Engineer: The target is a bacterial excisionase: MTNLALVNLDDLKVLMSEQAIPNEVWGTKQVADFLRISISTCKKEAISGNIPAVKVGAEWKFSSIALFEHVVRRKLKS

The starting minibinder is: NNDNLPPDEILRRAIVDIAIYVLRSFLEQLKKQPNSRRALGSALRLADFLEELSDSPEAQATVKRVRDAVAAQ

The two are predicted to dock like this:
């Protein structure tokens, strides 16, 4: 049973919607800093499709809101 | 407890950071306009979850601020 099974994605979505939290376009550095991972790891995760990303030219771009939803939906084993 | 993926600590930290980010944004917007009862309820539930996941001073302060702000509504 994961401790994070108590995370309610609906509560997160309600807050993001009601508060008009903007969807921002983030580069690899912002995502790496947010997730506290290396830029290299962030690129690997984007390439493998493990986090939602699109490549625009030579750069990876991320939706901040899509990233939040992706992370919250992932389950942890506990 | 579920034993964890090797990156469990990374995921836990990311979820804590997301919760703090969203709750701080909630607090800023609450200064501008009243929020719906649904948003207030969602903020309290997310704060409860944050409190379970993290003992950090930053998380504790955020939880307290949310609870105080909602109670003042």

Where do they meet?

Analyst: The binder's first helix lies across a hydrophobic patch including target L12, F34, F68 and V71. Its second runs along target V7, D11, V14 and L15. Every structure and outcome here is a computed prediction, not a laboratory measurement.

Engineer: Binder N1 has no steady contact, and A39, in the second helix, rests against target E18. Does N1H/A39L leave binding unchanged?

Analyst: Yes, predicted binding is about the same, so the start remains the incumbent. H1 reaches target S38 and L39 adds target L15, but lost packing on target V14 and L76 may offset that.

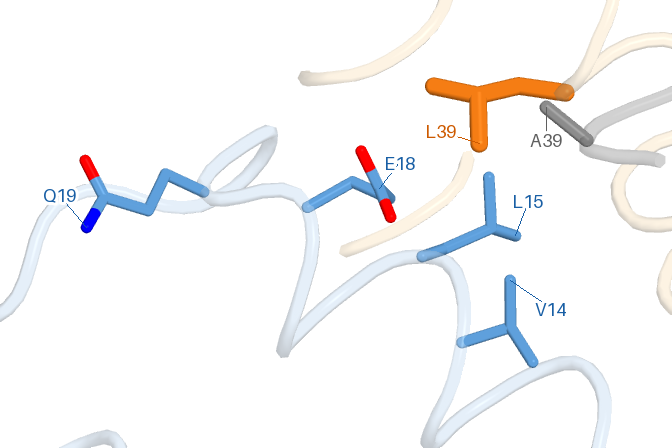
A39L beside target V14, L15, E18 and Q19, with the old side chain gray, the new one orange and target residues blue. Only one of the repeated predictions is pictured each time, with dashes for its possible hydrogen bonds; the discussion ignores those that don't recur across predictions.

Engineer: In the second helix, A43 grazes target L15 and L53 contacts target L4. Does A43M/L53I compromise recognition?

Analyst: Yes, predicted recognition suffers. The binder cannot be placed reliably, so contacts offer no explanation.

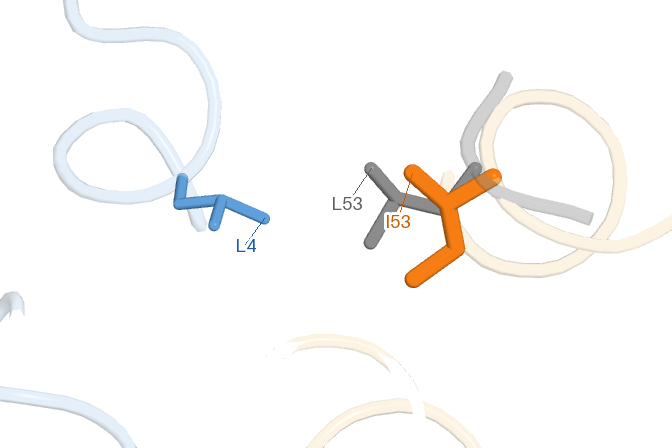
L53I beside target L4.

Engineer: Binder loop residue D3 has no steady partner. What is the expected effect of D3T?

Analyst: Essentially none is expected. Threonine finds no partner either, and the incumbent stays.

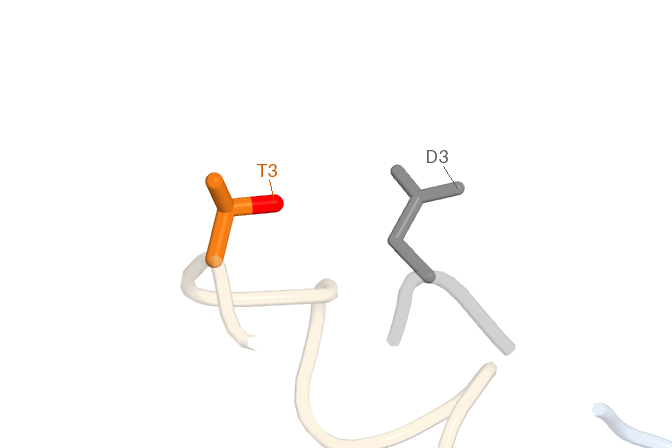
D3T, with the old binder overlaid on the new pose and no target residue close enough to draw.

Engineer: First-helix I10 touches target I37, and second-helix F49 covers target L4, L6 and V7. If I introduce I10R/F49A, does binding go down?

Analyst: No, predicted binding rises greatly, making this the incumbent. R10 only brushes target I37 and T41, A49 retains target L6 and V7, and binder E52 gains target L6. Removing the ring may let the helix settle, but neither mutation is tested alone.

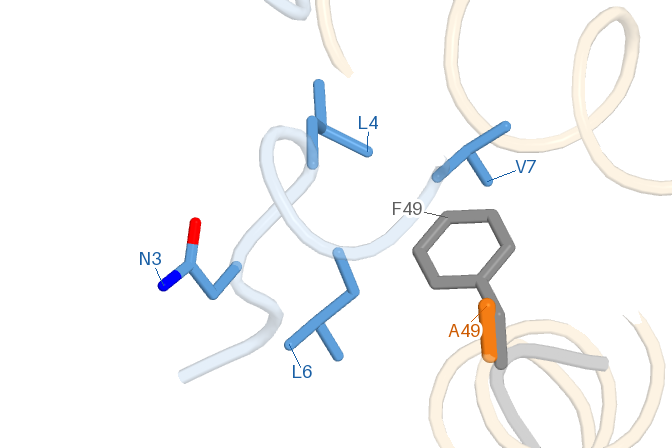
F49A beside target N3, L4, L6 and V7.

Engineer: In the second helix, R38 touches target V14 and R45 forms a salt bridge with target D11. Is R38E/R45H a gain, a loss or neutral?

Analyst: A predicted loss. H45 touches target D11 without the bridge, and E38 brings negative charge near target E18. Both probably suit this acidic stretch poorly.

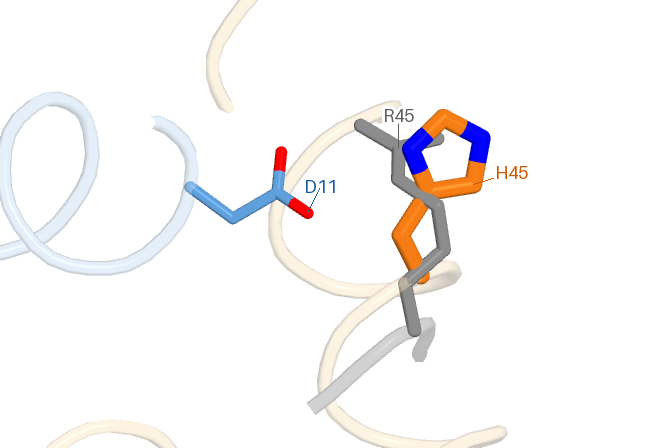
R45H beside target D11.

Engineer: Binder loop residue N2 hydrogen-bonds to the backbones of target L35 and R36. Does N2Y leave binding unchanged?

Analyst: No, predicted binding falls. Tyrosine lies against target I37 and both bonds disappear, suggesting that the small, polar asparagine anchors this loop.

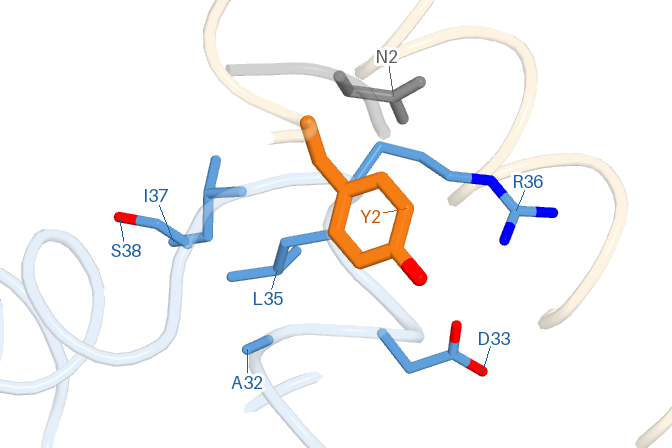
N2Y near target L35, R36, I37 and S38.

Engineer: First-helix D17 touches target F34 and forms a salt bridge with target R36. Does D17E compromise recognition?

Analyst: No, predicted recognition improves, and E17 is carried forward. The longer side chain keeps the same partners, so the contacts don't explain the gain.

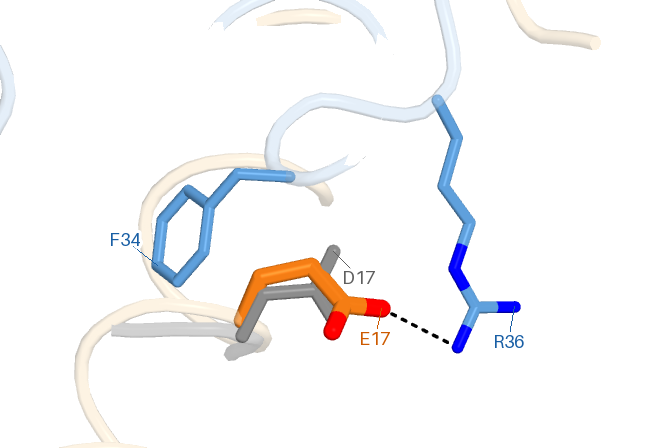
D17E beside target F34 and R36.

Engineer: Neighbouring I18 sits among target L12, F34, F68 and V71. What should I expect from I18V?

Analyst: It is expected to enhance binding and joins the incumbent. Valine keeps those partners, while binder A14 and I15 gain target V71. A smaller side chain probably lets the helix sit closer.

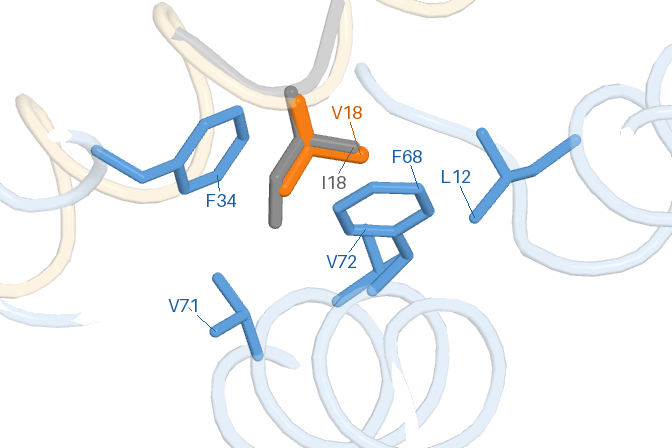
I18V among target L12, F34, F68, V71 and V72.

Engineer: So if I introduce V18L in that same pocket, does binding go down?

Analyst: Yes, predicted binding drops sharply. Leucine misses target V71, and binder V22 loses target I21. The pocket seems to prefer a compact side chain branched near the backbone.

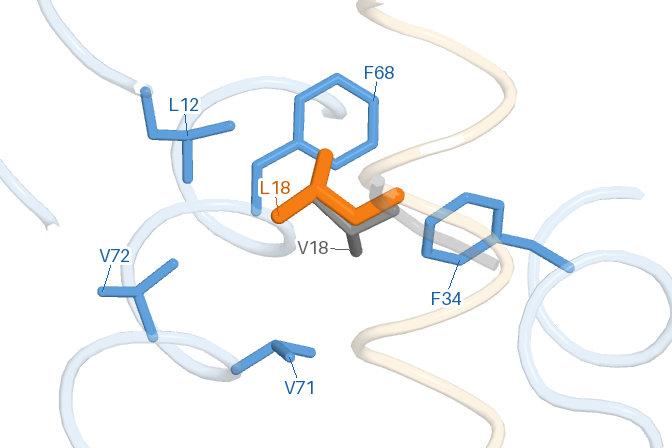
V18L among target L12, F34, F68, V71 and V72.

Engineer: Binder E17 touches target F34 and pairs with target R36, while loop residue N35 skims target E18 and Q19. Label E17R/N35F as gain, loss or neutral.

Analyst: A predicted gain, and both are kept. R17 retains target F34 but trades the salt bridge for a nearby like charge. F35 lies against target E18 and A20, and binder S25, F26 and Q29 also engage that alanine. These additions may outweigh the repulsion and some lost packing, though neither mutation is isolated.

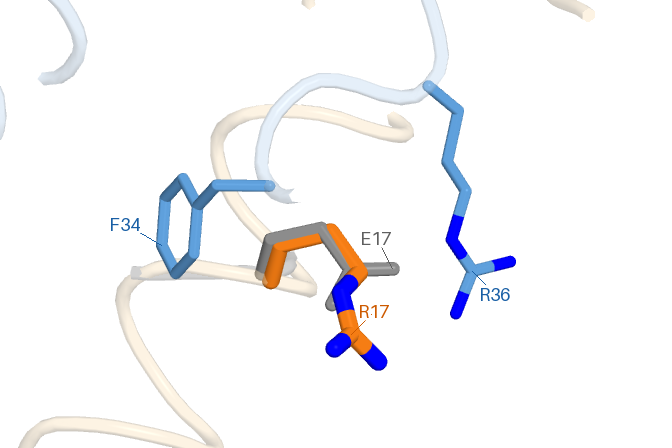
E17R beside target F34 and R36.

Engineer: First-helix A19 makes no consistent contact. Does A19L leave binding unchanged?

Analyst: No, predicted binding rises, giving a new incumbent. Leucine reaches target V7, plausibly filling a hydrophobic gap. Binder V22 and L46 gain packing, while I15 and S42 lose some.

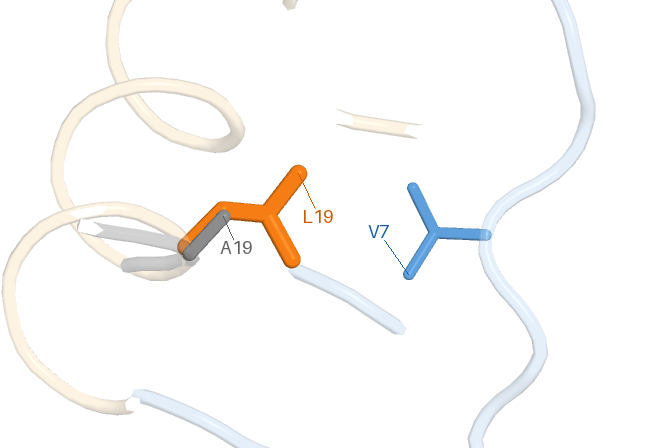
A19L beside target V7.

Engineer: Binder N1 now touches target I37, and R45 still pairs with target D11. Does N1Y/R45E compromise recognition?

Analyst: Yes, modelled recognition weakens. Y1 keeps target I37, but E45 faces target D11 with the same charge, and binder N2 loses its hydrogen bonds. Either cost could be responsible.

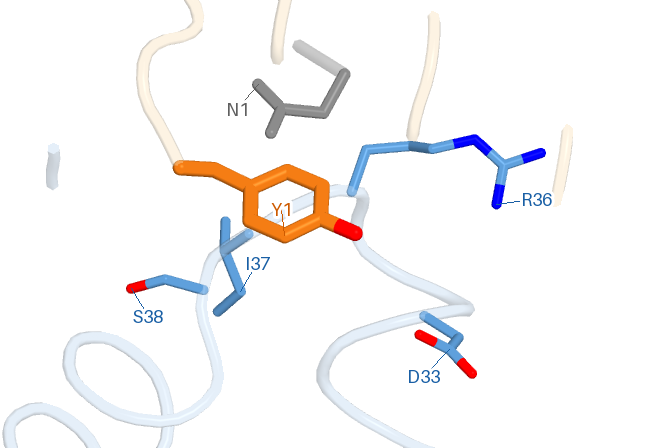
N1Y near target D33, R36, I37 and S38, with the old binder overlaid on the new pose.

Engineer: First-helix S25 hydrogen-bonds to the backbone of target A20, and binder A39 lightly touches target V14, L15 and E18. What is the expected effect of S25I/A39R?

Analyst: It is expected to diminish binding. I25 meets target Q19 and I21, and R39 bonds to the backbone of target E18. Losing serine's hydroxyl may matter, as may the added bulk.

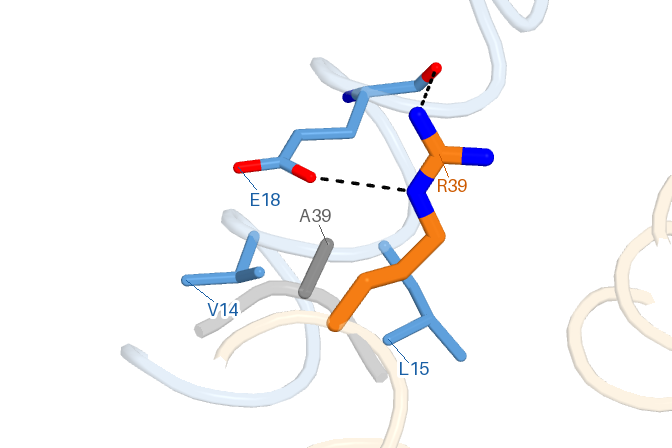
A39R beside target V14, L15 and E18.

Engineer: If I change only that lightly touching alanine, with A39W, does binding go down?

Analyst: Yes, predicted binding drops. Tryptophan contacts target L15, but binder F35 loses target E18 and A20. The large ring probably displaces the neighbouring loop.

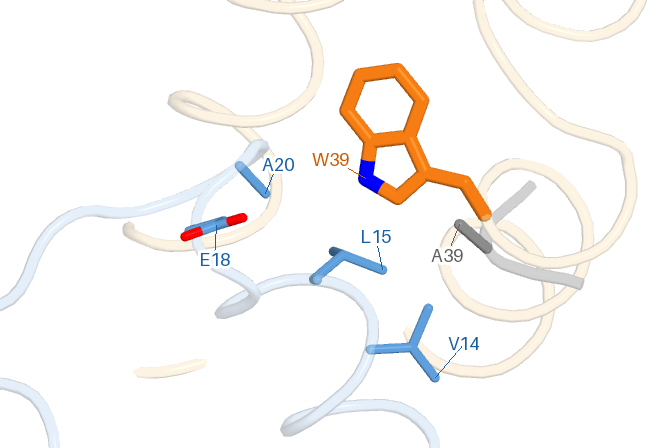
A39W beside target V14, L15, E18 and A20.

Engineer: Binder R17 lies against target F34 and R36. Is R17K a gain, a loss or neutral?

Analyst: A predicted loss. Lysine keeps only target F34. Arginine's flat guanidinium group may pack against target R36 despite the shared charge, in a way lysine cannot.

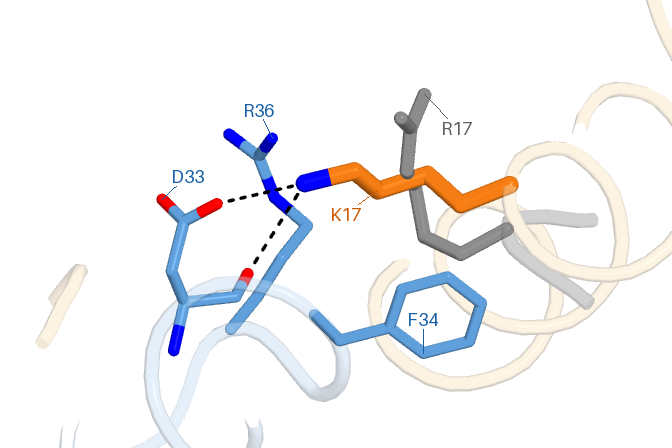
R17K beside target D33, F34 and R36.

Engineer: First-helix Y21 nestles against target W26, F34 and F68. Does Y21H leave binding unchanged?

Analyst: Yes, predicted binding holds about steady, and the incumbent keeps tyrosine. Histidine meets the same aromatic residues, so a smaller ring apparently suffices.

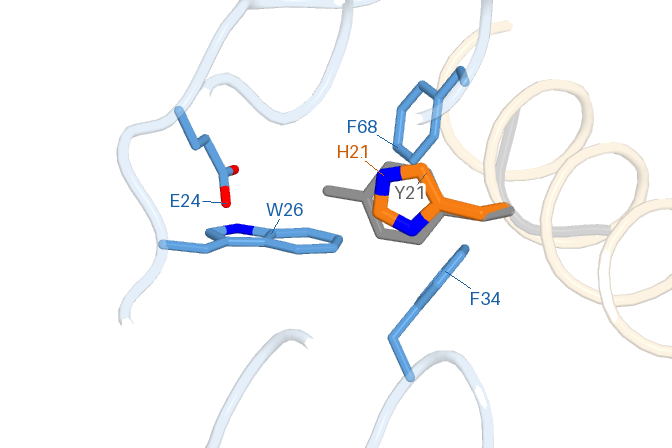
Y21H beside target E24, W26, F34 and F68.

Engineer: Binder loop residue F35 covers target E18 and A20. Does F35V compromise recognition?

Analyst: Yes, predicted recognition declines. Valine merely grazes target Q19, and binder S25 and F26 lose target A20. The ring's reach probably helps hold this region together.

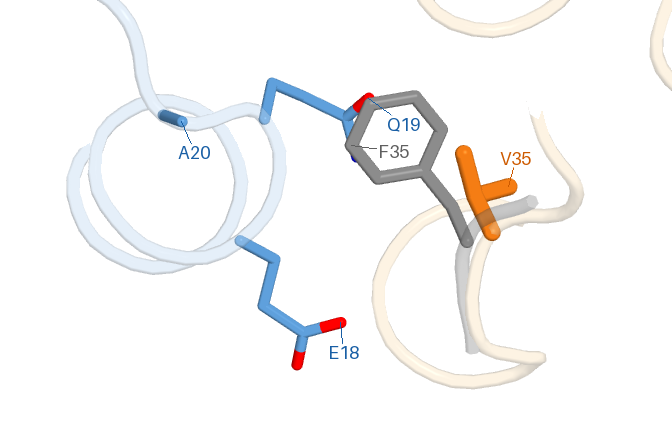
F35V beside target E18, Q19 and A20.

Engineer: Which variant ranks highest overall?

Analyst: The one carrying I10R/D17R/I18V/A19L/N35F/F49A, with a confidently modelled interface and far better predicted binding than the start: NNDNLPPDERLRRAIVRVLIYVLRSFLEQLKKQPFSRRALGSALRLADALEELSDSPEAQATVKRVRDAVAAQ

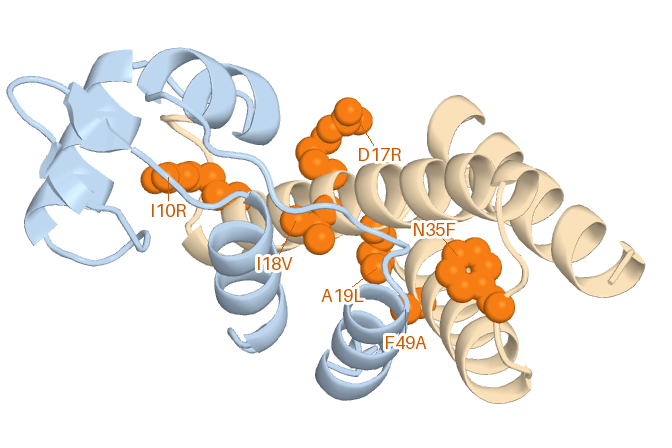
The final complex, with the target pale blue, the binder pale orange and side chains that differ from the start as orange spheres.

Engineer: What does this target want from a binder?

Analyst: The predictions favor a closely fitted hydrophobic core on the first helix: compact valine at 18 against target F34, F68 and V71, leucine at 19 reaching target V7, and a ring at 21, either tyrosine or histidine. Phenylalanine at 35 extends the interface over target E18 and A20. At 17, glutamate beats aspartate and arginine beats lysine, so charge alone is a poor guide.

Around that core, they favor polar anchors: binder N2 and S25 bonding to the target backbone, and R45 pairing with target D11, although the evidence for the last two comes from double mutations. Binder R10 and A49 are likewise supported only as a pair.

They disfavor leucine at 18, tyrosine at 2, valine at 35 and tryptophan at 39, and probably any acidic side chain facing target D11 or E18.